# Substitutions in an antibody Fv against a Rap1a domain protein

The target is a protein from Pseudomonadota that contains a Rap1a immunity protein domain. Its binding site is a largely helical surface bordered by loops, where hydrophobic side chains and glycines lie among polar and charged residues.

Target sequence: MNLFRKLMFILLFSGLLNSNAVLAEDEPEILSAGELLASCEEGYAPGAPNQYCMRYVFGLVQTVLGLQQADGSAPIFCIDPQVVRLEAATENVMAYLRSQSSRANDEAQIIVVEALNKNYPCPATGGQI

The binder is an antibody Fv, comprising the variable domains of a heavy chain (HC) and a light chain (LC).

Starting design: VH: EVQLVQSGAEVKKPGASVKVSCKASGYTRTFDLIHWVRQAPGQGLEWIGGIVPAFGKSFYRRKFQGRVTMTADTSTSTVYMELSSLRSEDTAVYYCARERPPFLFALAYWGQGTLVTVSS VL: DVQVTQSPSSLSASVGDRVTITCRSSQSLLWNWDIDLLSWYLHKPGKAPQLLIYEASNRYSGVPDRFSGSGSGTDFTLTISSLQPEDFATYYCQQHYLILATFGQGTKVEIK

Backbone model:
């Protein structure tokens, strides 16, 4: 009895300390590929991905395209937003996430960029300087 | 709860550099952008640039390219903005700000501001 | 370069008045994915800016119902349906196009 209560008390203090741990010493926690997929599957219906999932994909596309424009780097993926619908891009990302279940602990943005590269490849550049 | 805590006020002479820090807490578990925005006396808000710590990449308004550097130290959850070749026109309150996903690119979280004064 | 222009630069109004502020973009902010990347902020002297509206029309958490955003593409409006004493501030629109941001010049709202 006393040992069990002592262990529960230690767990409660650990919980209180965890509320403070975000302030200083840990690296930022990044969403995993498995966590993103689980969020995308909530209430999913074909042709109608949920708003969180679509916004994640939209935000990532905007960020990567903006960074490439800012530094002049070669594009990683080539999406024409006048042709490609966000719903379709989101579903292609979801399909790729499902195919990558062994990498569920990888950072979501890495797997999503791969999905976009695979589904929306750029024309070959010849590779060399 | 997300909080952004900035370094204290600075007084600099023309031609010097200033480095302002922004310590973030309560990360939102996504690839966040951290932006820097300033307001000079009697002026509106002016965007300077930002950084995507998850990609280790920064991006700047053209006006500031060559004078500004933004960096991140993920071990301390801190981003920095360094502005060099300071002029009196750079006197302003400097803010760091970040989005709150999934609210795309809307700056929901703001630091308290850092006054930088550039005077002879 | 995307430019955004606010109108008016300043206005005076009484408590209870309906106030409108416009923001016009030099190019469409409506990406083909039906999201307008435009936000509205409130800024008071000595305080950090506060987000009011995101994606042109969505009220941020905790923002009173009297604030609303409308418009799409190039023309956007912030409306305060019944001005309160605490609403005197400077209001900014802000666009975001491929991570590059631009603020409007601001609209100062003064209460008579």

All structures and binding effects described here are computed, not measured. Numbering is sequential along each chain, and residues without an HC or LC label belong to the target. Each mutant is made from, and compared with, the working design, meaning the best design so far.

## HC p.Gly56Asp

HC Gly56, in CDR-H2, has no stable contact with the target. Against the starting design, aspartate here is predicted to leave binding essentially unchanged. The new side chain also finds no partner, which probably explains its neutrality. The working design stays as it is.

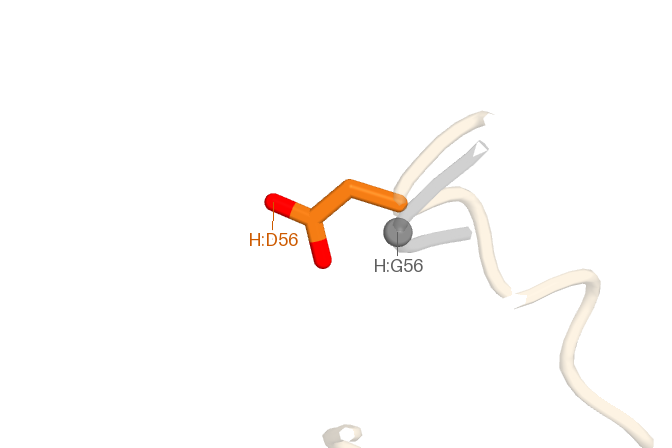
HC p.Gly56Asp, with the old residue in gray and the new in orange; target residues, blue in close-ups, are too distant to appear. Each close-up shows one of several predicted models, with close polar atoms joined by dashes; the discussion ignores those that don't recur across predictions.

## HC p.Phe31Ile

HC Phe31, in CDR-H1, rests against target Tyr56, Gly59, Leu60 and Thr63. Replacing it with isoleucine leaves a weaker predicted binder. Isoleucine touches Gln109 instead, the Fv shifts, and contacts with Arg55, Thr63 and Val64 lapse elsewhere, although HC Phe103 reaches Leu60. A flat ring probably covers the helix at Gly59 better than a branched side chain can. Phenylalanine stays.

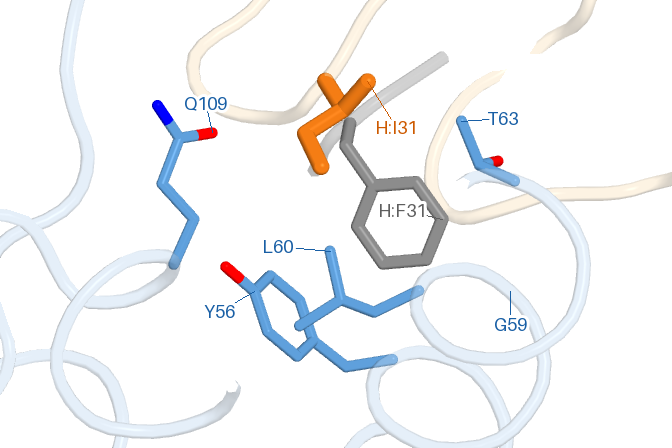
HC p.Phe31Ile with target Tyr56, Gly59, Leu60, Thr63 and Gln109.

## HC p.Phe31Thr

This mutant exchanges the same ring, lying over Gly59 and its neighbors, for threonine. The prediction is much worse binding. Threonine holds no lasting contact, the Fv moves, and HC Arg29 loses its backbone hydrogen bond with Leu31 and its salt bridge with Glu35. A small, polar residue seems unable to fill this largely nonpolar patch, and the substitution is dropped.

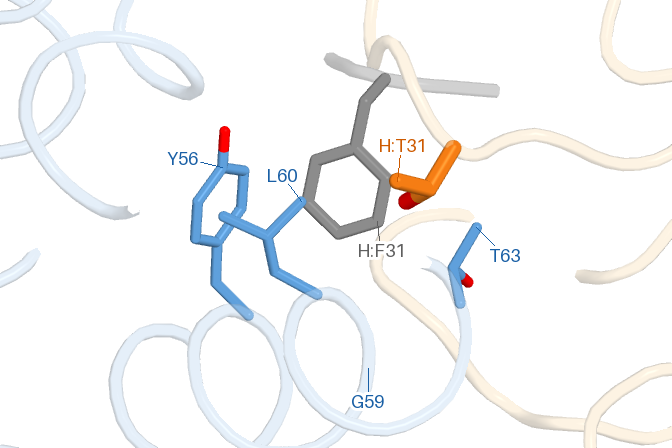
HC p.Phe31Thr with target Tyr56, Gly59, Leu60 and Thr63.

## LC p.Trp33Ile and LC p.Leu98Trp

LC Trp33, in CDR-L1, contacts Phe58, Val61, Ile79 and Leu86 and hydrogen-bonds to the backbone of Val84. LC Leu98, in CDR-L3, meets Gln62 through packing and a backbone hydrogen bond. Isoleucine and tryptophan in their respective places give a far worse binder in the model.

LC Ile33 retains only Phe58, while LC Trp98 lies against Leu65 and Gly66 in a shifted complex. Removing a ring from one site and crowding the other could both contribute, but their effects cannot be separated. Neither substitution is kept.

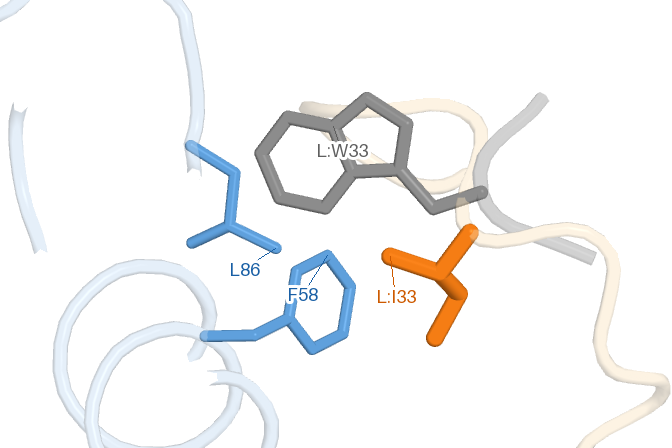
LC p.Trp33Ile with target Phe58 and Leu86, the old binder superimposed on the new pose.

## LC p.Trp31Glu

LC Trp31, in CDR-L1, touches Phe58, Gln62, Leu65 and Pro81. When glutamate is introduced, the complex is predicted to be about as tight as before. Glutamate makes no persistent contact, and HC Arg29 again loses its bonds to Leu31 and Glu35, while LC Leu98 gains Gly66. The contacts do not explain why these losses cost so little. The working design retains tryptophan.

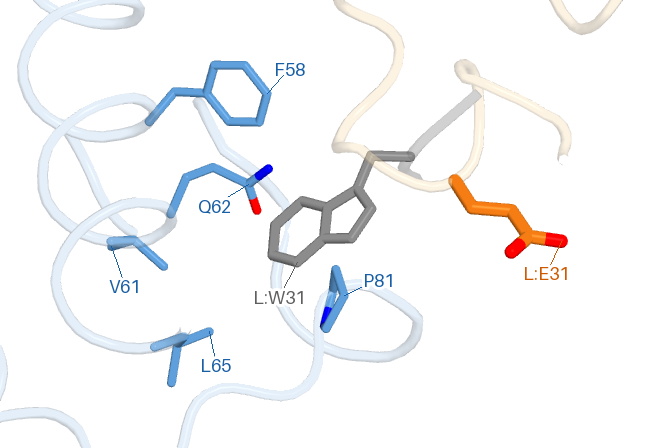
LC p.Trp31Glu with target Phe58, Val61, Gln62, Leu65 and Pro81.

## HC p.Val52Met

HC Val52, in CDR-H2, sits against Thr63 and Leu67. With methionine, computed binding is weakened relative to the working design. Methionine keeps only Leu67, and the Fv is displaced: HC Thr30 gains hydrogen bonds to Glu107, but HC Phe55 leaves Leu60 and HC Arg29 loses its bonds to Leu31 and Glu35. The longer side chain may not fit this close to the helix. Valine stays.

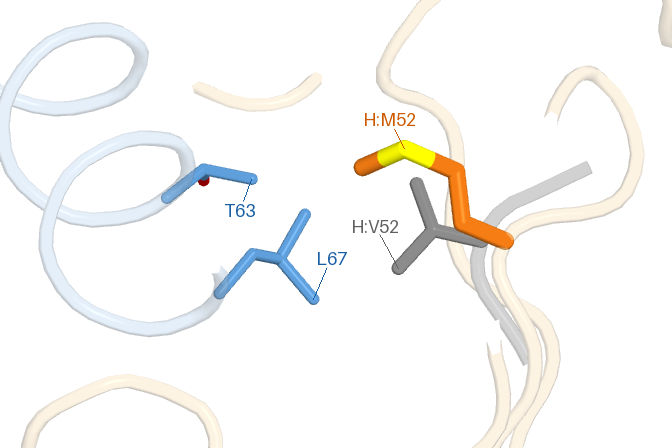
HC p.Val52Met with target Thr63 and Leu67, the old binder superimposed on the new pose.

## HC p.Ala54Val and LC p.Leu100Phe

HC Ala54, in CDR-H2, only grazes Ile30 and Gln109, and LC Leu100, in CDR-L3, only grazes Gln69. Against the working design, valine and phenylalanine at these respective positions are predicted to make a better binder.

HC Val54 now packs against Gln109, and LC Phe100 covers Gly66, Gln69 and Ala70. Elsewhere, HC Arg29 adds packing with Leu31, HC Phe55 with Thr63, and LC Leu98 with Gly66. Both larger side chains plausibly fill gaps, though neither can be credited alone. Both enter the working design.

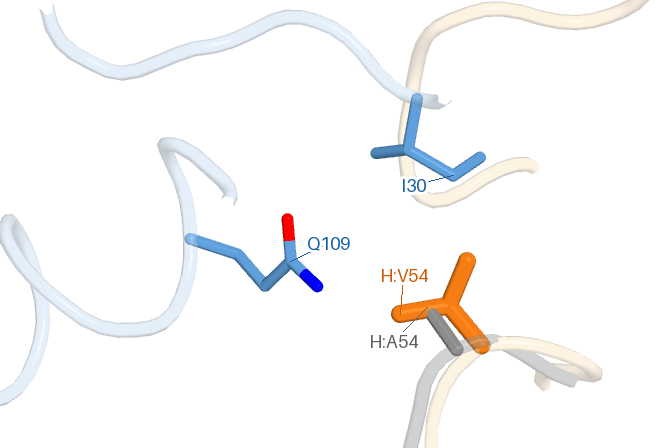
HC p.Ala54Val with target Ile30 and Gln109.

## HC p.Val52Ala

In the updated design, HC Val52 still touches Thr63 and Leu67. Shortening it to alanine leaves a binder predicted to be about equally good. Alanine gives up Thr63 but keeps Leu67. Taken with the methionine mutant, this suggests that the position tolerates lost volume better than added length. The substitution is not carried forward.

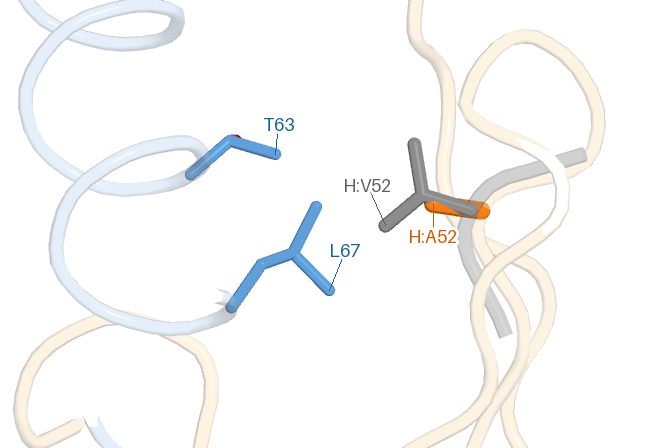
HC p.Val52Ala with target Thr63 and Leu67.

## HC p.Phe55Met and LC p.Leu98Ile

HC Phe55, in CDR-H2, lies among Leu60, Thr63, Leu67 and Gln109, while LC Leu98 now contacts Gln62, Leu65 and Gly66. For the methionine and isoleucine pair, the prediction is far worse binding.

Both new side chains merely brush the target, and heavy-chain packing with Pro28, Leu31 and Thr63 is lost elsewhere. Methionine lacks a rigid aromatic face, and isoleucine branches closer to the backbone than leucine. Shape therefore seems to matter beyond hydrophobicity at one or both sites. The pair is discarded.

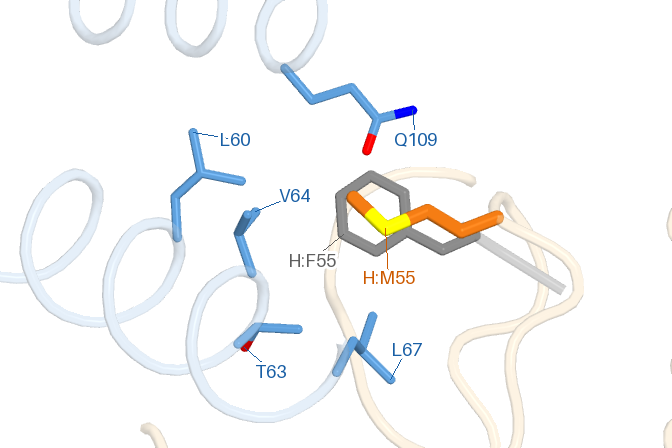
HC p.Phe55Met with target Leu60, Thr63, Val64, Leu67 and Gln109.

## LC p.Trp31Glu and LC p.Trp33Phe

LC Trp31 contacts Phe58, Gln62 and Pro81. LC Trp33 sits among Phe58, Val61, Ile79, Arg85, Leu86 and Ala89 and bonds to the Val84 backbone. Glutamate and phenylalanine in their places bring no appreciable change in predicted binding.

LC Glu31 scarcely reaches the target, but LC Phe33 preserves most of the packing, and LC Asn32 gains a hydrogen bond to Gln62. An aromatic ring at LC position 33 may thus matter more than the bond to Val84. The working design keeps both tryptophans.

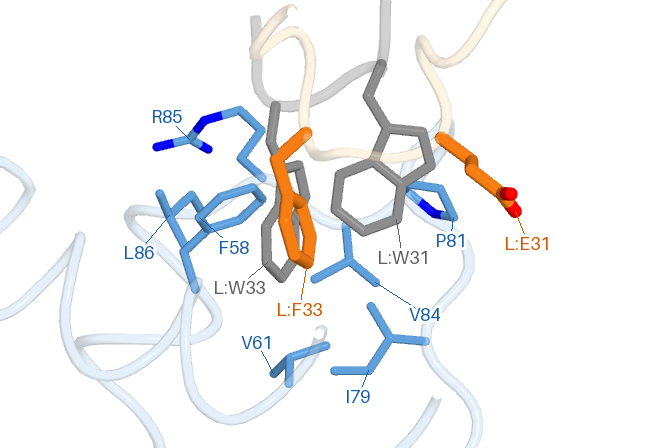
LC p.Trp31Glu and LC p.Trp33Phe with target Phe58, Val61, Ile79, Pro81, Val84, Arg85 and Leu86.

## HC p.Arg29Phe and LC p.Phe100Leu

HC Arg29, in CDR-H1, packs against Leu31, pairs with its backbone and forms a salt bridge with Glu35. LC Phe100 covers Gly66, Gln69 and Ala70. When phenylalanine and leucine respectively replace them, the modelled complex is much weaker.

HC Phe29 touches Pro28 and Ile30 and makes backbone hydrogen bonds with Glu29 and Leu31, but cannot form a salt bridge. LC Leu100 has no stable contact. The lost charge pair, the lost light-chain packing or both may be responsible. Neither change is adopted.

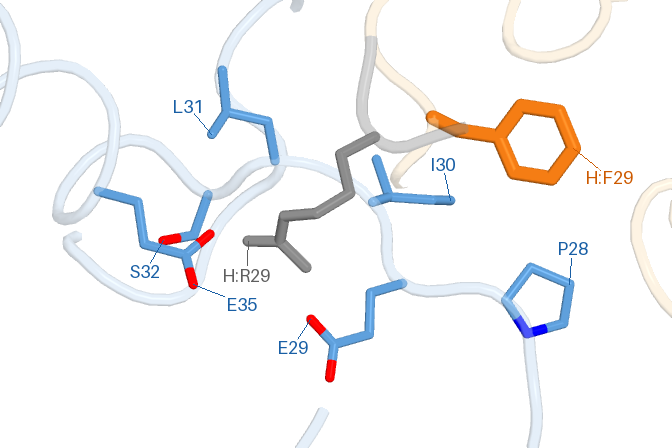
HC p.Arg29Phe with target Pro28, Glu29, Ile30, Leu31, Ser32 and Glu35.

## HC p.Glu99Ala

HC Glu99, in CDR-H3, makes no lasting contact with the target. With alanine, predicted binding is weakened relative to the working design. Alanine makes none either, so the contacts offer no explanation. Glutamate might support the conformation of the loop, and it is retained.

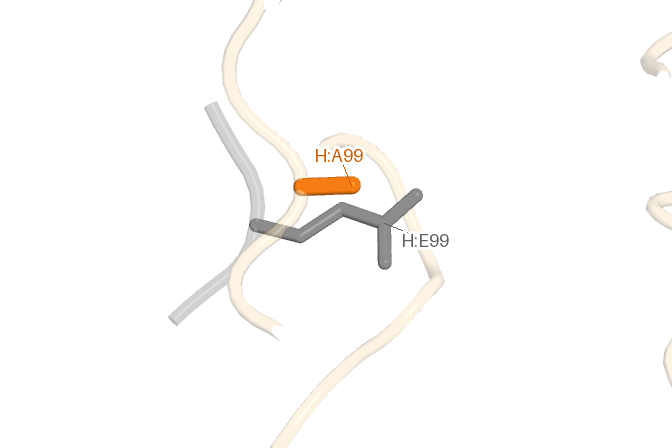
HC p.Glu99Ala, with no target residue near enough to be drawn.

## HC p.Phe31Gly

HC Phe31 lies against Tyr56, Gly59 and Leu60, and glycine removes its side chain entirely. Against the working design, this is predicted to give a poorer binder. Glycine holds no contact, the Fv shifts, and HC Tyr27, HC Arg29 and HC Phe55 all lose interactions. As the isoleucine and threonine mutants also suggest, the ring probably helps seat the heavy chain. It stays.

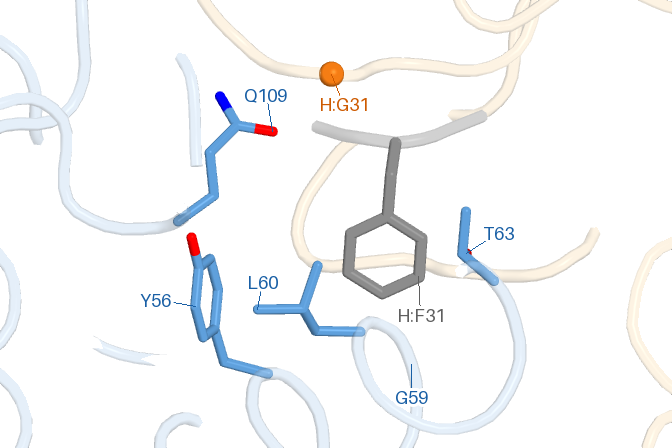
HC p.Phe31Gly with target Tyr56, Gly59, Leu60, Thr63 and Gln109.

## HC p.Phe31Ile and HC p.Val54Ala

Isoleucine replaces the ring over Tyr56, Gly59 and Leu60, while HC Val54, which contacts Gln109, reverts to alanine. The pair leaves a weaker predicted binder. HC Ile31 reaches only Leu60, and HC Ala54 just skims Gln109. Because HC p.Phe31Ile alone is unfavorable in the starting design, the missing ring likely accounts for at least part of the loss. Neither substitution is kept.

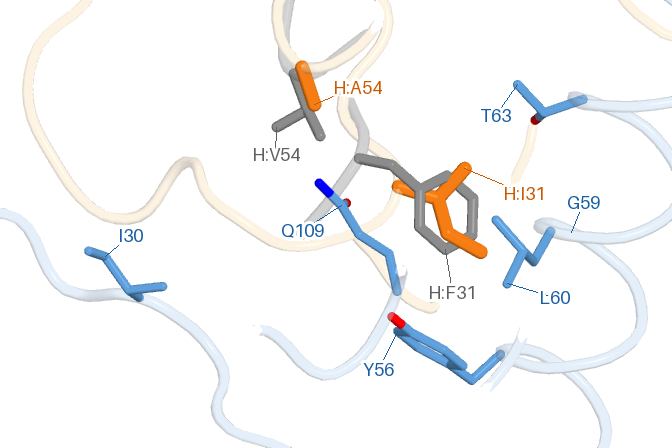
HC p.Phe31Ile and HC p.Val54Ala with target Ile30, Tyr56, Gly59, Leu60, Thr63 and Gln109.

## HC p.Tyr27Arg and LC p.Ile99Phe

HC Tyr27, in CDR-H1, rests on Pro28, and LC Ile99, in CDR-L3, on Thr63, Gly66 and Leu67. For arginine and phenylalanine in their places, the prediction is far worse binding.

HC Arg27 finds no stable partner. LC Phe99 keeps the same neighbors, but the Fv moves, losing the Glu35 salt bridge and CDR-H2 packing with Thr63. The bulkier ring may push the binder out of position, or the loss at Pro28 may matter. The working design is unchanged.

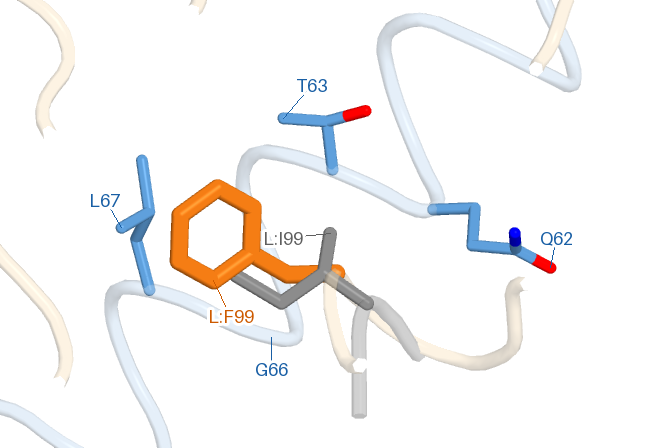
LC p.Ile99Phe with target Gln62, Thr63, Gly66 and Leu67.

## HC p.Phe103Glu

HC Phe103, in CDR-H3, has no persistent contact with the target. Glutamate here gives a better binder in the model. The backbone of HC Glu103 hydrogen-bonds to Arg55, while LC Trp33 loses contact with Val61. The glutamate forms no salt bridge, but a negative charge near Arg55, or a better-placed loop, may be more useful than an unengaged hydrophobic ring. The substitution joins the working design.

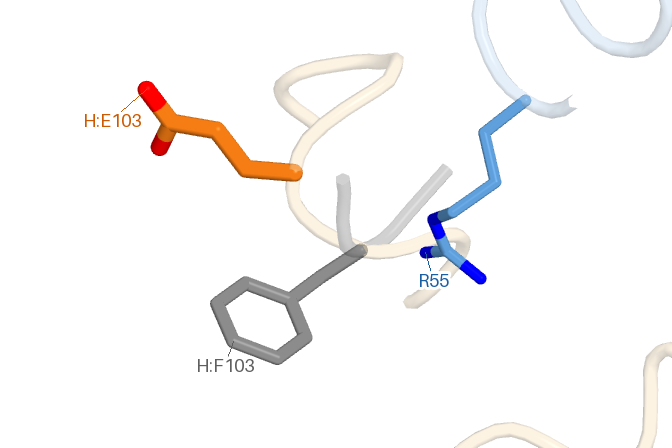
HC p.Phe103Glu with target Arg55.

## The final design

The best design overall carries HC p.Ala54Val, HC p.Phe103Glu and LC p.Leu100Phe, and is predicted to bind far better than the starting Fv.

Final design: VH: EVQLVQSGAEVKKPGASVKVSCKASGYTRTFDLIHWVRQAPGQGLEWIGGIVPVFGKSFYRRKFQGRVTMTADTSTSTVYMELSSLRSEDTAVYYCARERPPELFALAYWGQGTLVTVSS VL: DVQVTQSPSSLSASVGDRVTITCRSSQSLLWNWDIDLLSWYLHKPGKAPQLLIYEASNRYSGVPDRFSGSGSGTDFTLTISSLQPEDFATYYCQQHYLIFATFGQGTKVEIK

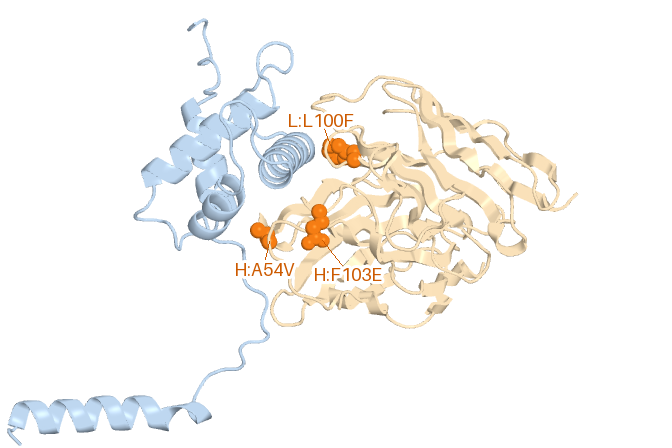
The final complex, with the target in pale blue, the binder in pale orange and side chains that differ from the start as orange spheres.

## What this target wants from a binder

The predictions favor closely fitted hydrophobic packing along the target helix from Tyr56 to Ala70. HC Phe31 is the best-supported anchor, since isoleucine, threonine and glycine all weaken predicted binding. Paired substitutions also support HC Phe55 with LC Leu98, HC Val54 with LC Phe100, and an aromatic residue at LC position 33, without isolating their individual contributions.

Around this core, the favored design places HC Glu103 and LC Glu55 near target Arg55, and HC Arg29 by Glu35, although that last salt bridge can be lost without a predicted penalty. HC Glu99 is preferred to alanine despite having no stable target contact. HC position 56 and LC position 31 each tolerate an acidic residue.

The predictions favor keeping HC position 52 small, as valine or alanine, and avoiding methionine there. They also argue against combining HC Arg27 with LC Phe99, and against treating hydrophobic side chains of different shapes as interchangeable along the helix.